Engineer: The target is a peptidyl-prolyl cis-trans isomerase from Bacteroidota: MKYIFPALVLLLQACSSTKKTATPTVFTPPVIIADTIKIDTPEFADLRDSASYAMGIFLINFYRQQGVTDINPQMVAKAIEDAQGQTGMKLTDAEANMAIMACINEAQMAKSKGNIEACDKFMAENKGKPGVTTTASGLQYEILRAGTGPIPKATDSVVCHYKGTYLNGEIFDESYERNEPVTFSVSGVVRGWTEVLQLMPTGSKWKVYVPYQLGYGTSDYYAIPGGSLLIFELELLEVKTKS

The starting minibinder has 75 residues: MPLGDDFDAEAARERLRETYQRARRASVEPIVVELAASLAEGQIDEAEAEDDPHERLEILGGLVRMESVLEDEAR

Here is the predicted structure of the unmutated complex.
């Protein structure tokens, strides 16, 4: 917190940056900067108005990038008025941070709803299929090839081949494409993998159904859409004991 | 790659500081830089306090998105 200034300081820094581009702007002025800006923008009385409006544009663009499609502009204006009038702010910096994160997380959850529902439906139906085992966590798997070697412990590393697909069959990751197995720490992977690896004898190849709760969750995580069911063909080639 | 969370809060803070400084120097949109950095710091604090690895991955998704905003601003 000491290294990142409060939201109020953020607004002050944004205001000062609007003074920097006096020379070549899209608004190359024949007379003065304010006159150049208002050529096509009749609602702006001066540079302060146009700069204030521009700050609003950047704010809403940030929220849209996070999946938030609207904000309450009256509440944004209220915070600015309170700060400028030196009245008490209604939120501390920590409270403001939490409120914004909650808003963004809600938007991410709404975006992921279809994937969440498809995952929950598939897992409920798949649980009843012959050959499918469901664990206490909700993880599901099928044995494609039984192994006879040692079973990894949480402190081990493993050498695996794998192919990961979404519910629609699209591959999102695989080691076979690189023609090279990958080494993982058993405790350094998603919860579903940590659990299943400690059930698999070395030499096994299993089909593993990792629901979002045991994978990457309900929000987008890199290229993985939030709420995704991840289906793996997981081949355990070797266990490496660390200690 | 099915990597889980090997979350190290101090490493995340150092990475954030470095990315923030680059973005602060390069960006013409300082309000976005400060907002993304503030949110990222809060997400690191929340992830450090979260004992459930599954819940922590939800928080880390948000951190990754804020770091992406800062990296875009650093270009």
């Amino acid at each position: 917190m000491k290294y990142i200034f409060p939201a109020l300081v953020l607004l002050l820094q944004a205001c000062s940056s609007t003074k920097k581009t006096a020379t070549p702007t899209v608004f190359t002025p024949p007379v003065i900067i304010a006159d150049t800006i208002k050529i096509d923008t009749p609602e702006f009385a001066d540079l302060r108005d146009s700069a204030s409006y521009a700050m609003g544009i950047f704010l809403i663009n940030f929220y849209r990038q996070q999946g938030v499609t609207d904000i309450n502009p009256q509440m944004v204006a209220k915070a600015i008025e309170d700060a400028q009038g030196q009245t008490g702010m209604k939120l501390t910096d920590a409270e403001a941070n939490m409120a914004i994160m909650a808003c963004i997380n809600e938007a991410q959850m709404a975006k992921s709803k279809g994937n969440i529902e498809a995952c929950d439906k598939f897992m409920a139906e798949n649980k009843g299929k012959p050959g499918v085992t469901t664990t206490a966590s909700g993880l599901q798997y099928e044995i494609l090839r039984a192994g006879t070697g040692p079973i990894p412990k949480a402190t081990d590393s493993v050498v695996c081949h794998y192919k990961g697909t979404y519910l629609n069959g699209e591959i999102f990751d695989e080691s076979y494409e690189r023609n090279e197995p990958v080494t993982f720490s058993v405790s350094g992977v998603v919860r579903g993998w940590t659990e299943v690896l400690q059930l698999m004898p070395t030499g096994s190849k299993w089909k593993v159904y990792v629901p979002y709760q045991l994978g990457y969750g309900t929000s987008d995580y890199y290229a993985i859409p939030g709420g995704s069911l991840l289906i793996f063909e997981l081949e355990l080639l070797e266990v490496k004991t660390k200690s | 790659m099915p990597l889980g969370d090997d979350f190290d809060a101090e490493a995340a803070r150092e990475r954030l500081r470095e990315t923030y400084q680059r973005a602060r120097r390069a960006s013409v949109e300082p309000i976005v830089v400060e907002l993304a950095a503030s949110l990222a710091e809060g997400q690191i604090d929340e992830a450090e306090a979260e004992d459930d690895p599954h819940e922590r991955l939800e928080i880390l998704g948000g951190l990754v998105r804020m770091e992406s905003v800062l990296e875009d601003e650093a270009r």

Where does it sit?

Analyst: Its N-terminal loop lies against the target's aromatic Tyr162, Phe184 and Trp193. Helix 2 meets target Phe62, Asn97, Ile100 and Met101, while helix 3 reaches target Gln108, Arg191, Tyr221 and Tyr222. All structures and outcomes here come from computational prediction and scoring, not laboratory measurement.

Engineer: What happens with Ser38→Arg and His54→Asn in the binder?

Analyst: Ser38 in helix 2 hydrogen-bonds to target Asn97, and His54 in helix 3 rests against target Arg191. The candidate scores about level with the start, which remains the current lead. Asn54 adds a hydrogen bond to Arg191 while Arg38 only grazes Asn97, so gain and loss may cancel.

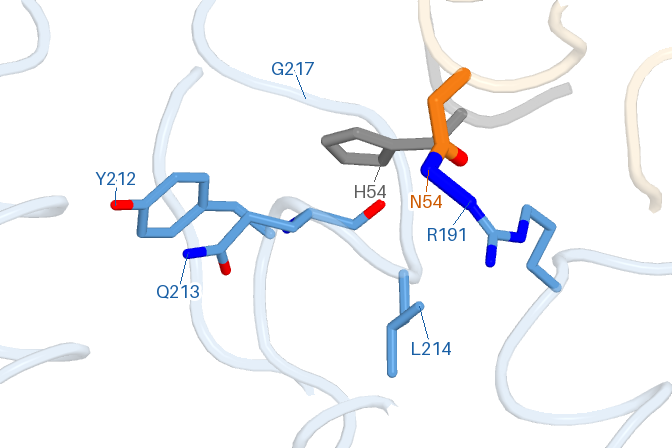
His54→Asn near target Arg191, with the old side chain gray, the new one orange and target residues blue. Here and below, any dashes link polar atoms that lie close in one sampled model; some don't hold up in repeat predictions, and the text doesn't count them.

Engineer: And Pro2→Ile with Ile31→Leu?

Analyst: Pro2 touches the three aromatics and shares a backbone hydrogen bond with target Val190; Ile31 in helix 2 brushes target Leu10, Leu11 and Phe58. The score is essentially unchanged, so neither is kept. Ile2 meets target Val189, Trp193 and Phe232, and Leu31 meets target Met55 and Phe58, apparently an even exchange of contacts.

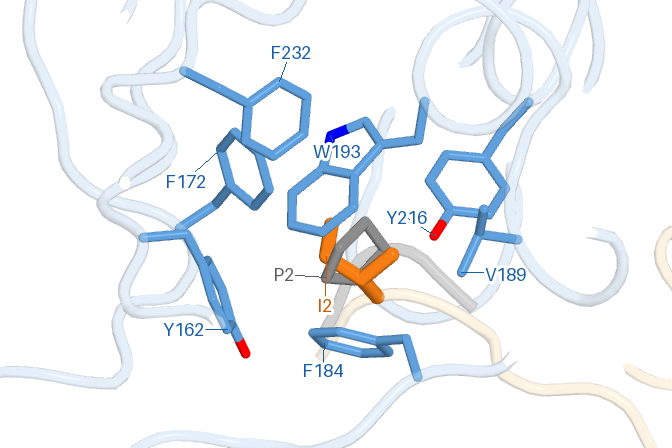
Pro2→Ile among target Tyr162, Phe184, Trp193 and Phe232.

Engineer: What about Leu35→Phe and Gly42→Asp in helix 2?

Analyst: Leu35 leans on target Phe62, and Gly42 skims target Asn97 and Met101. The pair is computed to be unfavorable and is dropped. No reliable pose emerges, so crowding by the larger side chains is only a guess.

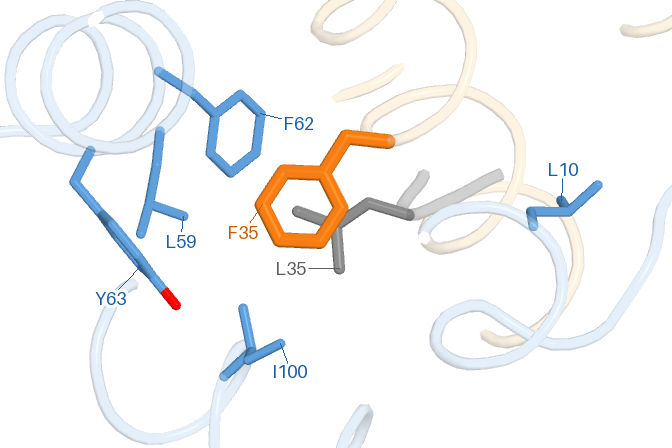
Leu35→Phe near target Leu10, Phe62 and Ile100.

Engineer: Suppose Ser38→Arg comes with Gly4→Pro?

Analyst: Gly4 shares a backbone hydrogen bond with target Gly188, and Ser38 bonds to target Asn97. The result is about neutral, and the start stays. Proline, lacking an amide hydrogen, loses the Gly188 bond and touches target Tyr221. A salt bridge from Arg38 to target Asp93 may compensate.

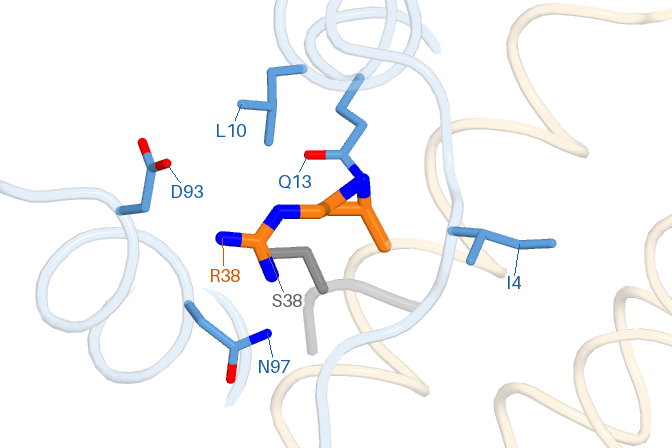
Ser38→Arg near target Asp93 and Asn97.

Engineer: Glu46→Val alone?

Analyst: Glu46, in helix 2, just reaches target Met101. The score hardly moves, and valine is not adopted. It makes no lasting contact, suggesting the glutamate contributes little.

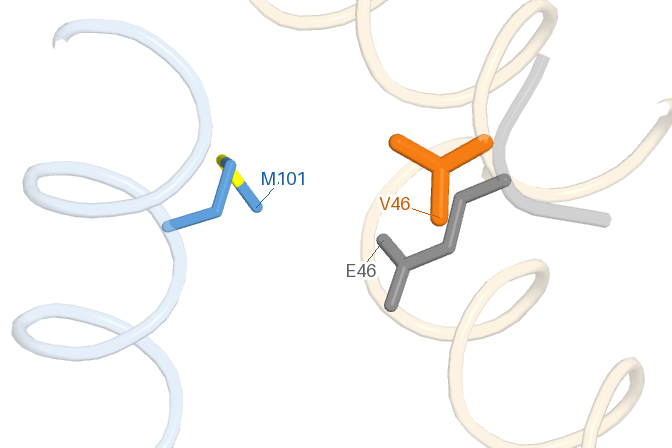
Glu46→Val beside target Met101.

Engineer: How do Pro2→Leu and Glu46→Arg fare?

Analyst: Pro2 still lies against the target's aromatics, and Glu46 near its Met101. The modelled interface improves, making this the current lead. In a shifted pose, Leu2 touches target Ile224 and its backbone bonds to target Tyr216, while Arg46 lies against target Met98. Binder His54 also gains a hydrogen bond to target Thr194. Either substitution could be responsible.

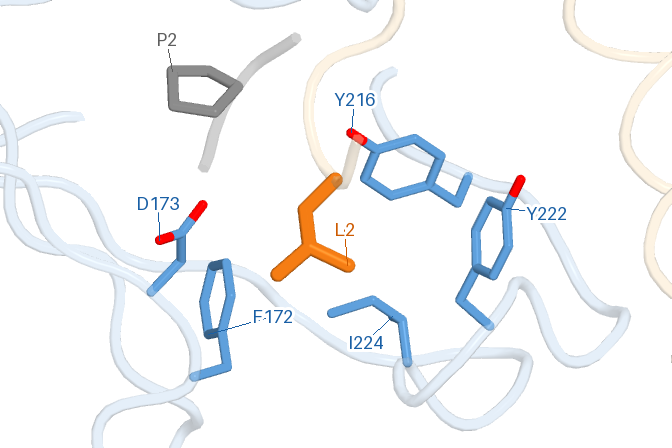
Pro2→Leu near target Tyr216 and Ile224, with the old binder laid onto the new pose.

Engineer: What of Val64→Phe and Arg65→Thr in helix 3?

Analyst: Val64 contacts target Tyr222, and Arg65 hydrogen-bonds to target Gln66 and Gln108. This candidate is inferior by the score and is set aside. Phe64 reaches target Tyr221 as well, but Thr65 scarcely meets the glutamines, and binder Leu3 leaves target Phe184. Those losses may outweigh the added aromatic contact.

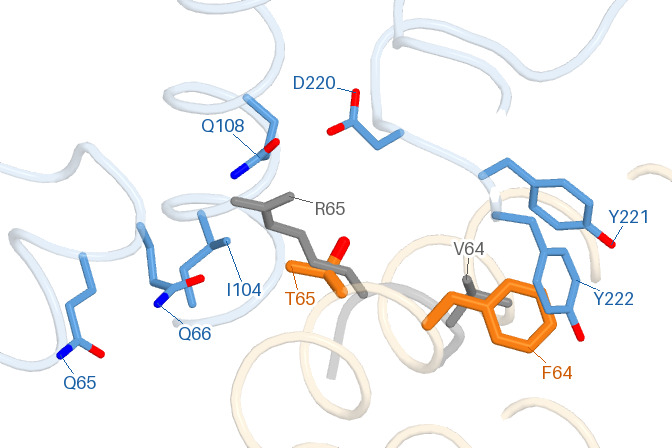
Arg65→Thr and Val64→Phe near target Gln66, Gln108, Tyr221 and Tyr222.

Engineer: Take Gly4→Ile, Arg17→Glu, Val32→Ile and Leu35→Ile together.

Analyst: Gly4 now only brushes target Gly188 and Val189, Arg17 in helix 1 has no stable partner, and Val32 and Leu35 touch target Phe62. The set is computed to be favorable, and all four carry forward. Ile4 lies along target Gly188 through Val190 and restores the backbone bond to Gly188. The other two isoleucines keep Phe62, and Glu17 stays free. Ile4 is a plausible contributor, though it is not isolated.

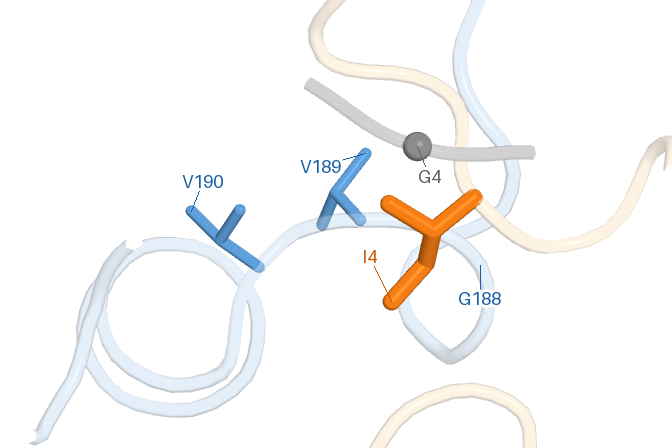
Gly4→Ile beside target Gly188, Val189 and Val190.

Engineer: And Leu3→Arg by itself?

Analyst: Leu3 rests on target Phe184. The candidate is superior by the score and becomes the current lead. Arg3 keeps that contact and hydrogen-bonds to the backbone of target Thr183. Its long stem probably does leucine's job while its polar tip adds the bond.

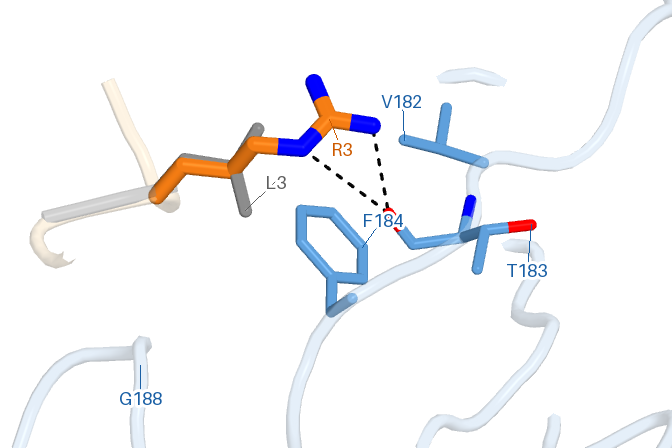
Leu3→Arg beside target Thr183 and Phe184.

Engineer: What do Ile59→Val, Gly61→Ala and Arg65→Ile do in helix 3?

Analyst: Ile59 has no persistent contact, Gly61 grazes target Tyr221, and Arg65 bonds to and lies against target Gln108. The modelled interface improves, so all three stay. Ile65 keeps the packing without the bond, Ala61 lightly meets target Ser219 through Tyr221, and Val59 remains uninvolved. Binder Val64 gains Tyr221. Given the Thr65 candidate, packing may matter more than hydrogen bonding at 65, though neither substitution comes alone.

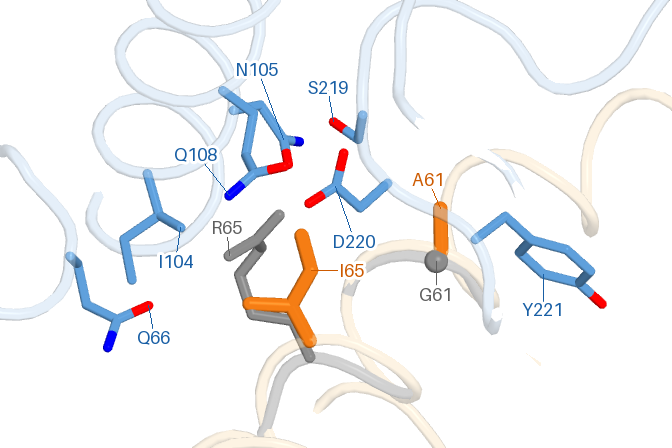
Arg65→Ile and Gly61→Ala near target Gln108, Asp220 and Tyr221.

Engineer: How about Leu2→Phe, Arg3→Asn, Arg46→Phe and Leu60→Met?

Analyst: Leu2 by now nestles among target Tyr162, Phe184, Trp193 and Phe232. Arg3 holds target Thr183 and Phe184, Arg46 meets target Met98, and Leu60 skims target Tyr221. The candidate is far inferior by the score and is discarded. Without a dependable pose the cause is unclear; phenylalanine may crowd the aromatics, or asparagine may lack arginine's reach.

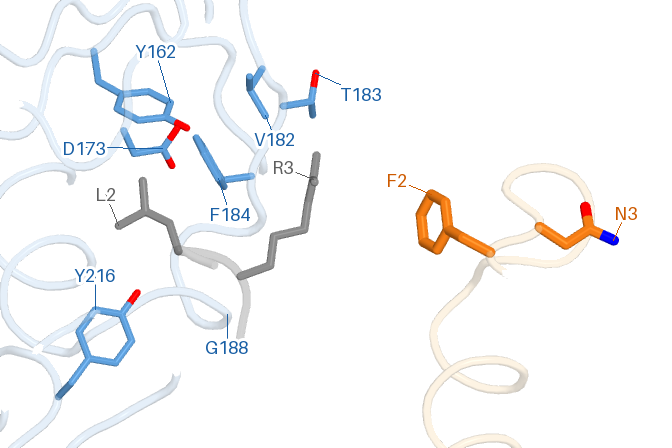
Leu2→Phe and Arg3→Asn laid onto the earlier pose, near target Tyr162, Thr183 and Phe184.

Engineer: Glu29→Asp with Leu39→Arg?

Analyst: Glu29, in a loop, hardly reaches target Asn61. Leu39 in helix 2 sits among target Phe62, Asn97, Ile100 and Met101. The modelled interface deteriorates sharply, and the current lead stands. The pose shifts, Asp29 meets target Phe58, and Arg39 retains only Ile100. Placing a charge in that largely nonpolar patch is the likely cost.

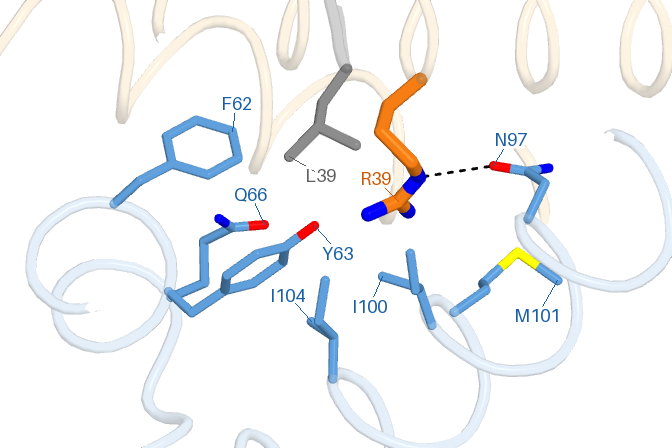
Leu39→Arg among target Phe62, Asn97, Ile100 and Met101.

Engineer: Consider Leu2→Ala, Ile4→Glu, Tyr20→Arg and Ala61→Val.

Analyst: Leu2 occupies the aromatic cluster, Ile4 follows target Gly188 through Val190, Tyr20 in helix 1 touches target Tyr3, and Ala61 brushes target Ser219 through Tyr221. These are computed to be strongly unfavorable, and none is kept. There is no trustworthy pose, but stripping nonpolar packing from positions 2 and 4 could contribute.

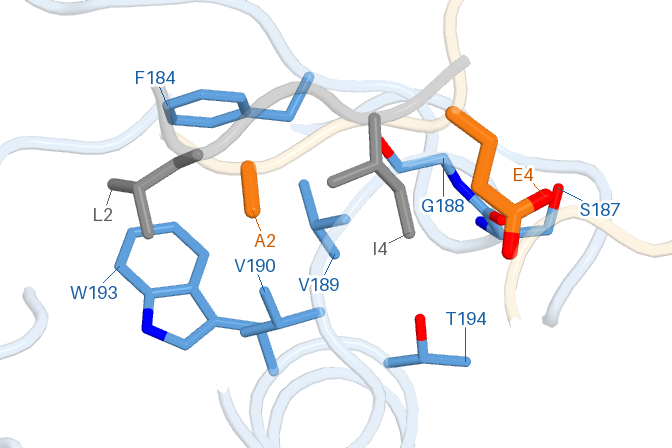
Leu2→Ala and Ile4→Glu laid onto the earlier pose, near target Phe184, Val189 and Trp193.

Engineer: What about Met1→Ile, Glu17→Asp, Gln43→Lys and Leu57→Ile?

Analyst: Met1 touches target Ile224 and its backbone bonds to target Tyr216. Glu17 is free, Gln43 meets target Met101, and Leu57 in helix 3 spans target Tyr216 and Tyr221. The modelled interface deteriorates greatly, so the current lead holds. Ile1 loses Ile224, and both Ile57 and binder Val64 lose Tyr221. Lys43 keeps Met101, and Asp17 grazes target Tyr3. Thinner packing on that target loop may be responsible, since isoleucine branches closer to the backbone than the residues it replaces.

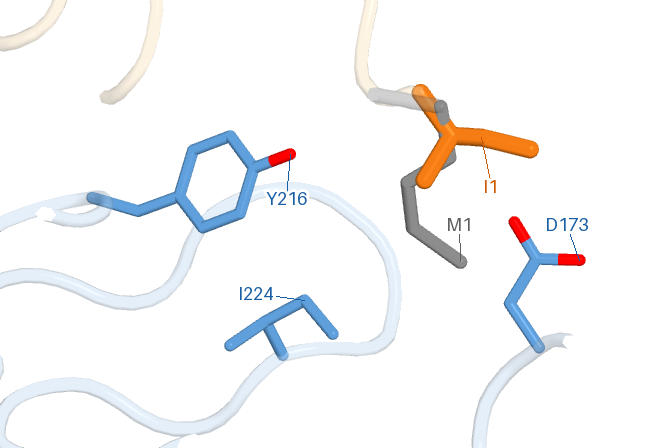
Met1→Ile near target Asp173, Tyr216 and Ile224.

Engineer: And Val28→Gln with Ile31→Met?

Analyst: Val28, in a loop, makes no regular contact, and Ile31 rests on target Phe58. The pair is superior by the score and is kept. Gln28 stays free, Met31 reaches target Ala14 as well as Phe58, and binder Leu16 gains target Tyr3. Methionine's flexible length may help, though its effect is not separated from Gln28's.

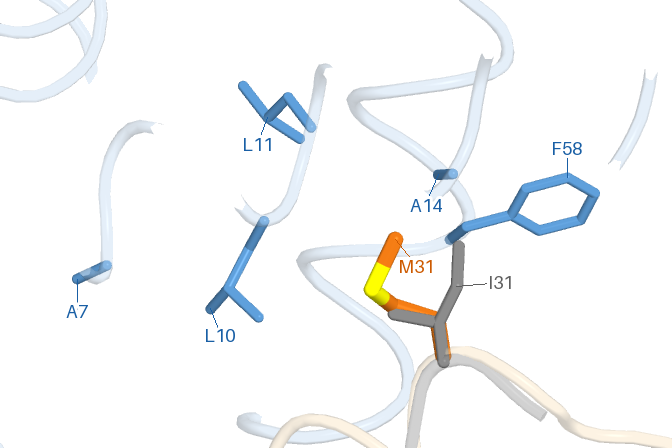
Ile31→Met near target Ala14 and Phe58.

Engineer: Which design is best overall?

Analyst: That candidate, which is far superior to the start by the score and has a confidently predicted interface: MLRIDDFDAEAARERLEETYQRARRASQEPMIVEIAASLAEGQIDRAEAEDDPHERLEVLAGLVIMESVLEDEAR

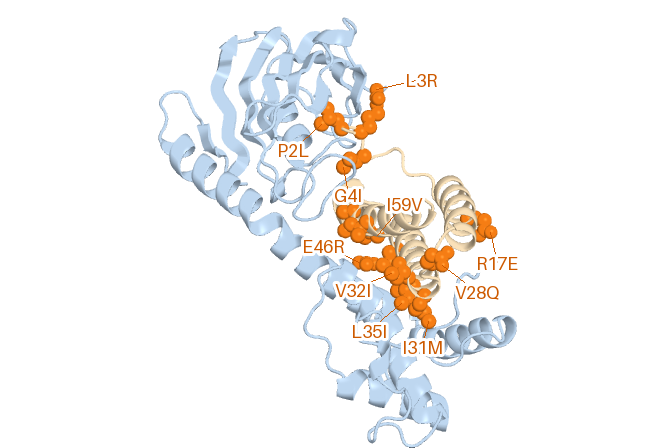
The final complex, with the target pale blue, the binder pale orange and side chains that differ from the start as orange spheres.

Engineer: What does this target want from a binder?

Analyst: The predictions favor an N-terminal loop with Met1 by target Tyr216, Leu2 in the aromatic cluster, Arg3 reaching target Thr183, and Ile4 along target Gly188 through Val190. Of the retained substitutions, only Leu3→Arg is shown to help on its own.

In helix 2, they favor nonpolar side chains: Met31 on target Phe58, and Ile32, Ile35 and Leu39 around target Phe62, with the long Arg46 reaching target Met98. In helix 3, they favor His54 bonding to target Thr194, Leu57 and Val64 against target Tyr221, and a residue at 65 that packs against target Gln108.

They disfavor candidates with charge at binder positions 4 or 39, alanine or phenylalanine at 2, added bulk at 35 and 42, threonine at 65, or isoleucine at 1 and 57. Each of those cautions rests on substitutions made in combination.